Shaping a minibinder against a flavin reductase

The target is a flavin reductase from an Acidimicrobiales bacterium, or possibly one domain of it. Its site is a patchwork of helices, strands and loops with both nonpolar and charged side chains.

Target sequence: MEDGAGPLTERSDYALYVVTATGRSGRRSGCLAGFVTQCSIEPVRFIVCVSKVNQTFETVEEASALALHLLGRDQHDLASLFGEATGDEVDKFAHCEWAPGTTGAPVLAACAAWVEATIDDRFDVGDHRAHLVSPVTGGAGAYAGVLTFQEARGLSPGHPAS

The starting binder, a 66-residue helical protein: DEELREARERAREFRRFARRFLRERGVDPFALFMEIERVLSRPPDIPRTPEEARRALEEILEEYRR

A model of the two together, with the target as the first chain:
Amino acid sequence: MEDGAGPLTERSDYALYVVTATGRSGRRSGCLAGFVTQCSIEPVRFIVCVSKVNQTFETVEEASALALHLLGRDQHDLASLFGEATGDEVDKFAHCEWAPGTTGAPVLAACAAWVEATIDDRFDVGDHRAHLVSPVTGGAGAYAGVLTFQEARGLSPGHPAS
Amino acid sequence: DEELREARERAREFRRFARRFLRERGVDPFALFMEIERVLSRPPDIPRTPEEARRALEEILEEYRR
């Protein structure tokens, strides 16, 4: 029996982020993420979900910190680079501006906003694992509005393609 | 664990196939991001052969163009 979640998941909108990490092996990895939310005001904390079948998952599980980057509306190229449009065989970090952060996580400082955060806890939530993270540093690049999932797909909420 | 590792490898293969399949048909794979992720969300259901992958993507593309 369908659980009725289809319209909610299809019509919801959310900001897009890039999550990056460096594992103990020194391997850098990153992926596009949409299942991200601030979950505490004091202290500031976020929940960041990463798919268990994403290659970045192993790196985040090895890491004690990650970087979380809010994508601006003019940064669809980064969404494509870190999302489904780019294969795992491509070194994504050869195709964008980045630098190691104070935690070792790769920082894409040109994104609309970003933090480096420690990973305080992990929760299995199904096909993703949720990570409770606490920012320790951050910054911001040029801001031209937030890139959302629905805008990036080219679909308007509530208007099916046909 | 070994089951999850195998699922990630099948997911990697499906993503590679999907990128090629969609680009050959003039579709940016990002436009179908959620549909692709739904295929990957149930590891036993991740296509194991090119024919299974093609069938899954043809169904997704048919809905997209409708």

All structures and outcomes here come from a structural model, so they are plausible but untested predictions. Each mutant is made from the working design, the best so far, and compared with it. We begin with a design the model cannot place reliably on the target.

The first mutant is F30W, in the binder's second helix, where the phenylalanine has no dependable contacts. The predicted verdict is an impaired binder. The bulkier tryptophan also leaves the complex unresolved, so contacts offer no explanation.

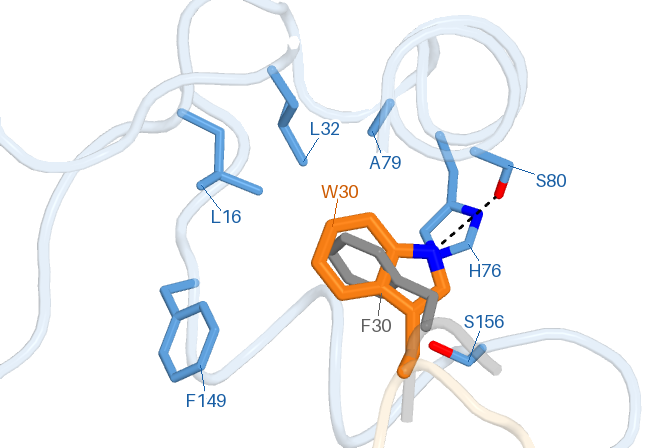
F30W near target L32, H76, A79 and S80, with the old side chain gray, the new one orange and target residues blue. These views use one predicted model apiece and draw its polar contacts as dashes; some don't hold up in repeat predictions, and the text doesn't count them.

Next, R19F in the first helix comes with A31E in the second, neither original residue having known partners. The pair is predicted to be affinity-neutral. Placement remains uncertain, and neither substitution is kept.

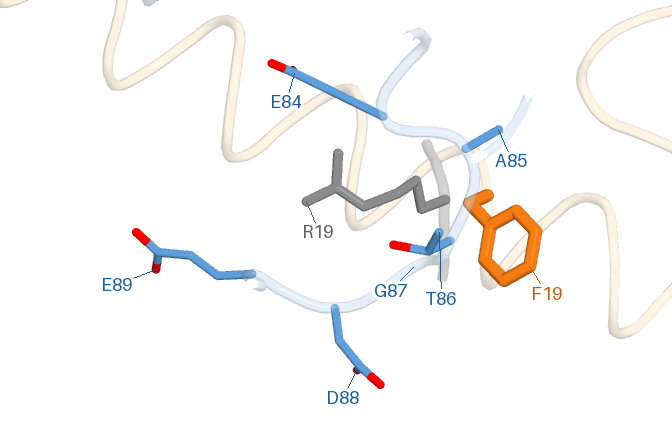
R19F beside the target stretch from E84 to E89.

L4I moves a side-chain branch early in the first helix, again with no established contacts. Modelled binding deteriorates. Isoleucine favors helices less than leucine does, but without a trustworthy complex that explanation is a guess.

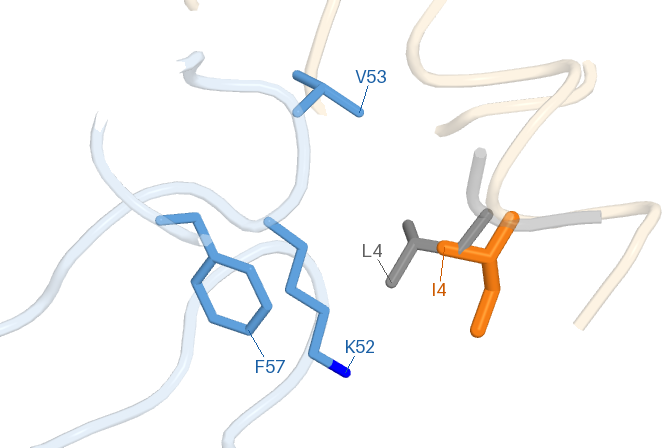
L4I with target K52, V53 and F57.

A7E puts an acid in place of a nearby alanine whose partners are also unknown. This variant should bind less tightly than the working design. It too finds no settled position, leaving the cause unclear.

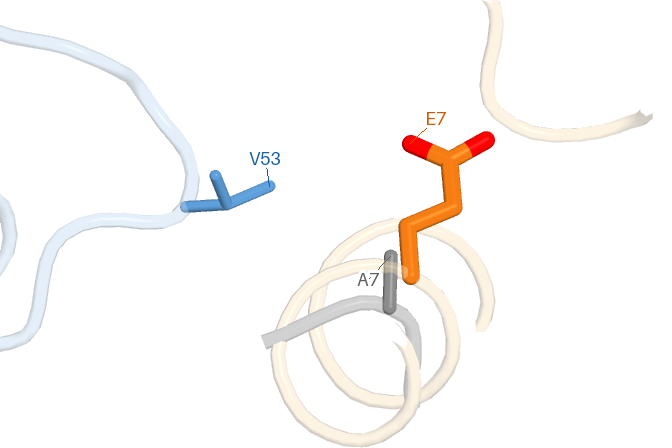
A7E with target V53.

F30V shrinks the still unplaced phenylalanine. With this substitution, the working design is predicted to be outperformed by a wide margin. The binder now docks convincingly, with V30 nestled against target L32, H76, A79 and S80. This spot probably fits a compact nonpolar group but lacks room for phenylalanine or tryptophan. F30V is carried forward.

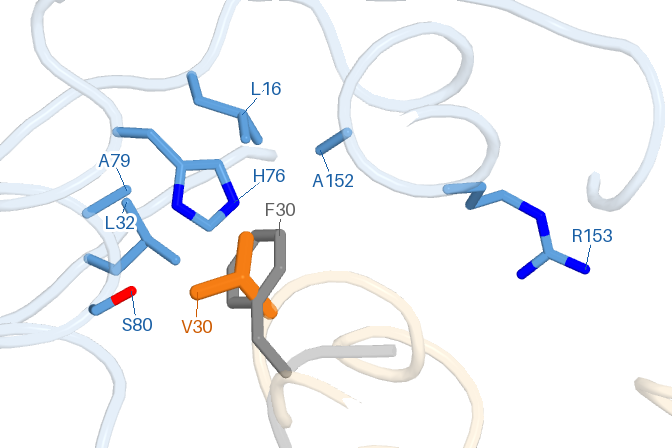
F30V among target L32, H76, A79 and S80.

A11F enlarges a first-helix alanine that rests against target V53. The complex is expected to be far less stable. The model loses its reliable placement altogether, suggesting that the helix lies too close to this target loop to admit a ring.

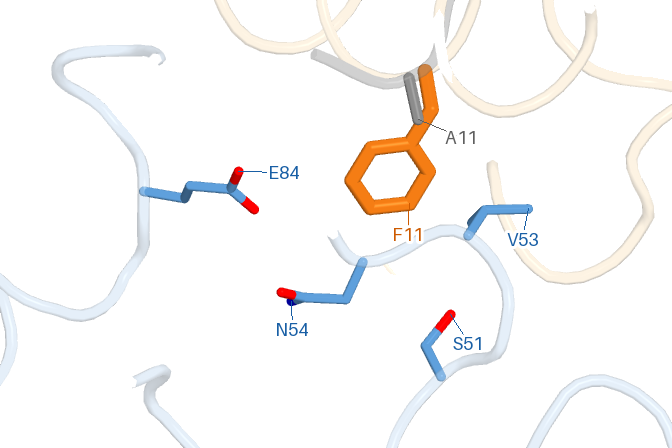
A11F with target S51, V53 and N54.

A7D and R23P arrive together in the first helix, where A7 grazes target V53 and R23 forms a salt bridge with target E84. The predicted verdict is a severely impaired binder. D7 still only grazes, while P23 has no lasting target contact. Binder R15 and R19 gain salt bridges, but R8 loses contacts with target N54 and Q55, and R16 its packing against target E89. Proline removes a charge pair and probably distorts the helix, though the aspartate may share the blame.

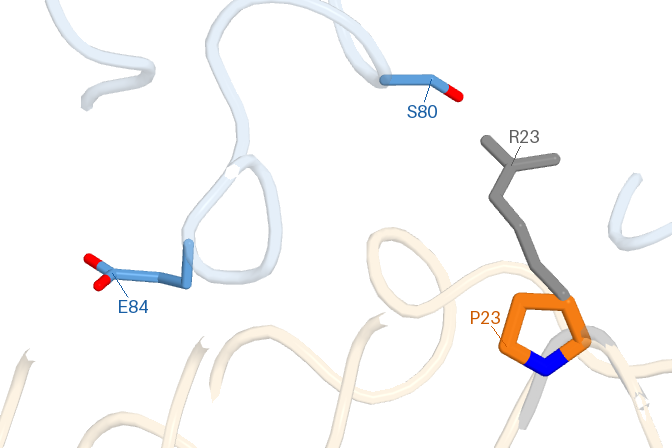
R23P with target S80 and E84.

The next mutant combines R12T and F33W. Binder R12 lies against target Q55 and pairs with target E89, while F33, in the second helix, touches target L32 and A33. The computed classification is affinity-enhancing. T12 gives up the salt bridge but hydrogen-bonds to Q55, and W33 extends its reach to target L16, G34 and F149. Elsewhere, binder P29 meets target E84 and binder D28 loses a hydrogen bond to target S80. The larger ring plausibly covers more nonpolar surface, but this mutant cannot separate the two effects. Both substitutions stay.

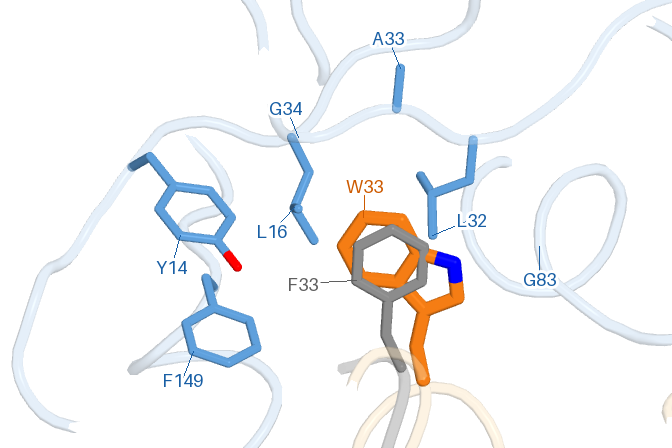
F33W with target L16, L32, A33, G34 and F149.

R19L replaces an arginine that leans on target E84 without a salt bridge. Predicted binding remains comparable. Leucine keeps that contact, and binder Y64 picks up one with target H159. The positive charge at 19 seems dispensable, and the working design is unchanged.

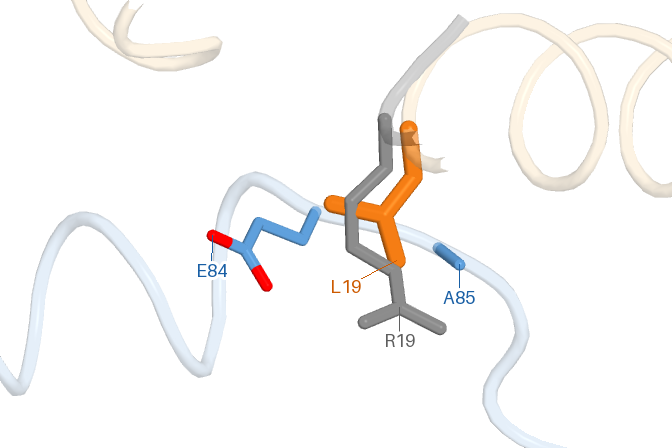
R19L with target E84 and A85.

P29Y and P44G replace a second-helix proline touching target E84 and a loop proline with no lasting target contact. This variant should bind more tightly than the working design. Y29 spreads across target G83 and E84, while G44 still makes no regular contact. Binder T12 gains target T86, and binder D28 no longer sits close to the like-charged target E84, although binder E35 loses its salt bridge to target R153. A flat ring over an exposed glycine is an attractive explanation, but loop flexibility could also matter. Both are carried forward.

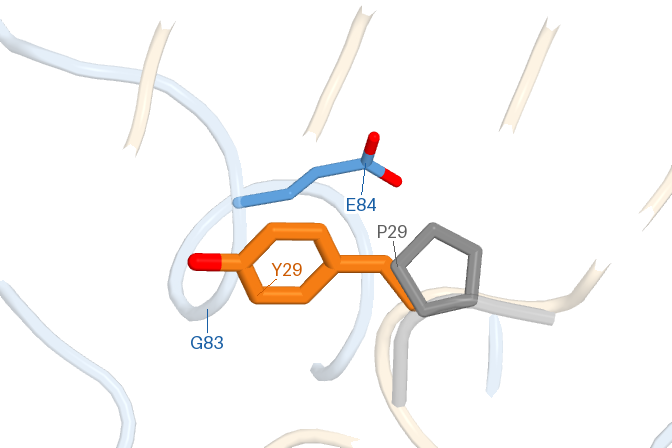
P29Y with target G83 and E84.

R19Q and A31M change the arginine resting on target E84 and an alanine resting on target S156. If both go ahead, the working design is predicted to remain the better binder. Q19 keeps its contact, M31 trades S156 for target R153, and binder E35 regains its salt bridge. Since leucine is tolerated at 19, the longer methionine is a reasonable suspect, but neither substitution is tested alone.

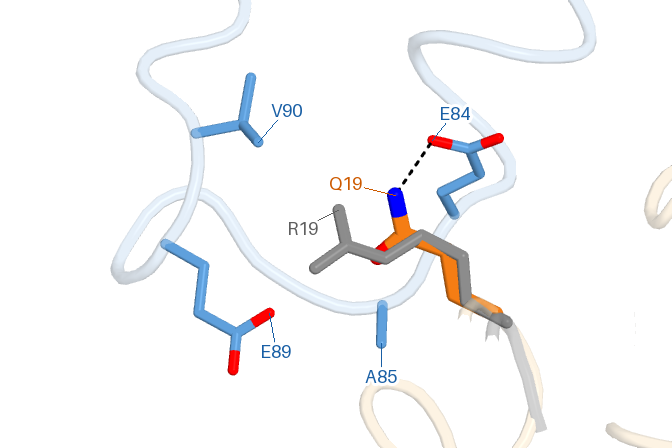
R19Q with target E84, A85, E89 and V90.

V30S makes a polar residue of the valine now seated against target H76, A79 and S80. The modelled complex is much less stable. Serine hydrogen-bonds to H76 and still touches A79, but no longer lies against S80, which instead hydrogen-bonds to binder D28. These polar gains apparently cannot replace a snug nonpolar fit, so small size alone is not enough here.

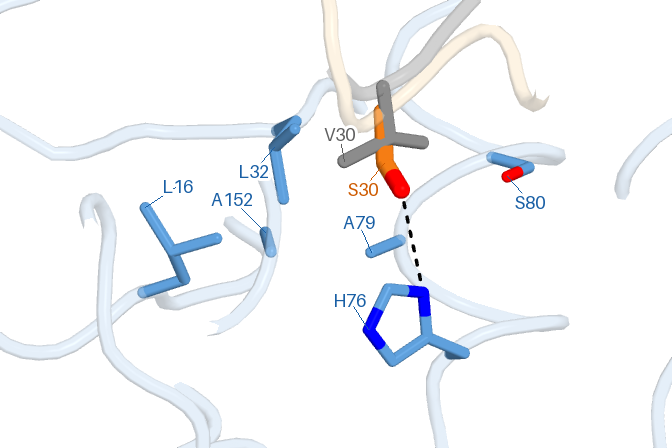
V30S among target H76, A79 and S80.

Y64A trims a third-helix tyrosine that only brushes target R153 and G158. The predicted verdict is an equivalent binder. Alanine makes no persistent contact, suggesting that the ring contributes little. The substitution is not kept.

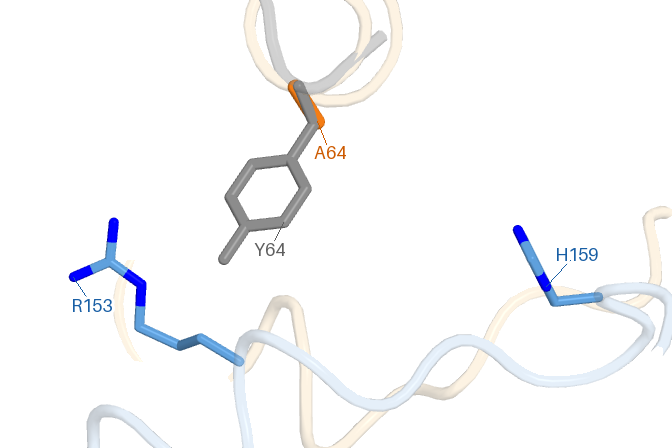
Y64A with target R153 and H159.

R8Q is paired with Y29W. Binder R8 hydrogen-bonds to the backbone of target K52, lies along target V53, N54, Q55 and E58, and forms a salt bridge with E58, while Y29 covers target G83 and E84. The pair is predicted to be affinity-reducing. Q8 keeps K52 and V53, but loses N54 and Q55 and holds E58 through a hydrogen bond instead. W29 keeps its partners and adds a hydrogen bond to the G83 backbone, while binder W33 touches target F149 and binder E35 pairs with target R153. Losing arginine's reach and charge is the likelier cause, though tryptophan is not cleared.

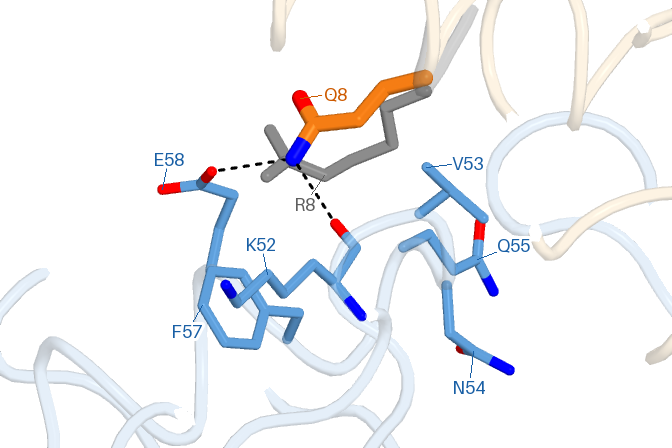
R8Q with target K52, V53, N54, Q55 and E58.

W33F restores the original residue where tryptophan now contacts target L16, L32 and A33. Predicted binding deteriorates. Phenylalanine retains only L32. This isolates position 33 and supports the idea that the larger ring helps by spanning the nonpolar strand surface.

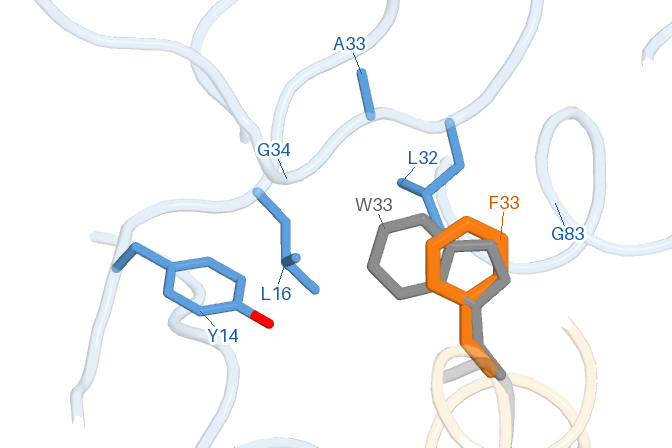
W33F with target L16, L32 and A33.

W33I puts a branched side chain in place of that same tryptophan over target L16, L32 and A33. This variant should bind less tightly than the working design. Isoleucine merely skims target G83 and F149, and the return of binder E35's salt bridge to target R153 does not make up the loss. The patch appears to need breadth as well as hydrophobicity.

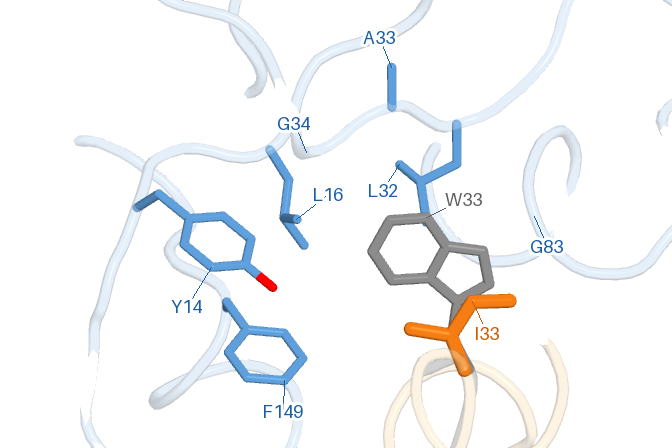
W33I with target L16, L32, A33, G83 and F149.

The best design overall carries R12T, P29Y, F30V, F33W and P44G. It is predicted to bind far better than the start, and the model is confident in its interface.

Final sequence: DEELREARERATEFRRFARRFLRERGVDYVALWMEIERVLSRPGDIPRTPEEARRALEEILEEYRR

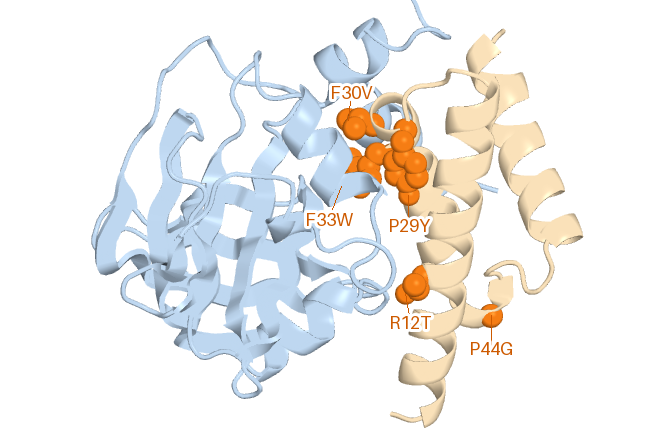
The final complex, with the target pale blue, the binder pale orange and side chains that differ from the start as orange spheres.

For this target, the predictions favor a second helix with carefully sized side chains: compact, nonpolar valine at 30 against target H76, A79 and S80, and broad tryptophan at 33 over target L16, L32 and A33. Beside them, binder Y29 covers target G83 and E84, though it is only tested alongside other substitutions, and the untested M34 meets target F35 and F149.

Along the first helix, the favored design keeps alanine at 11 against target V53, threonine at 12 for target Q55, and arginines facing the target's acids: R8 for E58, R16 for D88 and E89, and R23 for E84. Support for those polar residues rests on contacts and paired substitutions. Positions 19 and 64 look more forgiving. The predictions argue against aromatic rings at 11 or 30, serine at 30, smaller side chains at 33 and, less certainly, proline at 23. Extra hydrogen bonds or salt bridges do not appear to rescue a design that loses its close fit.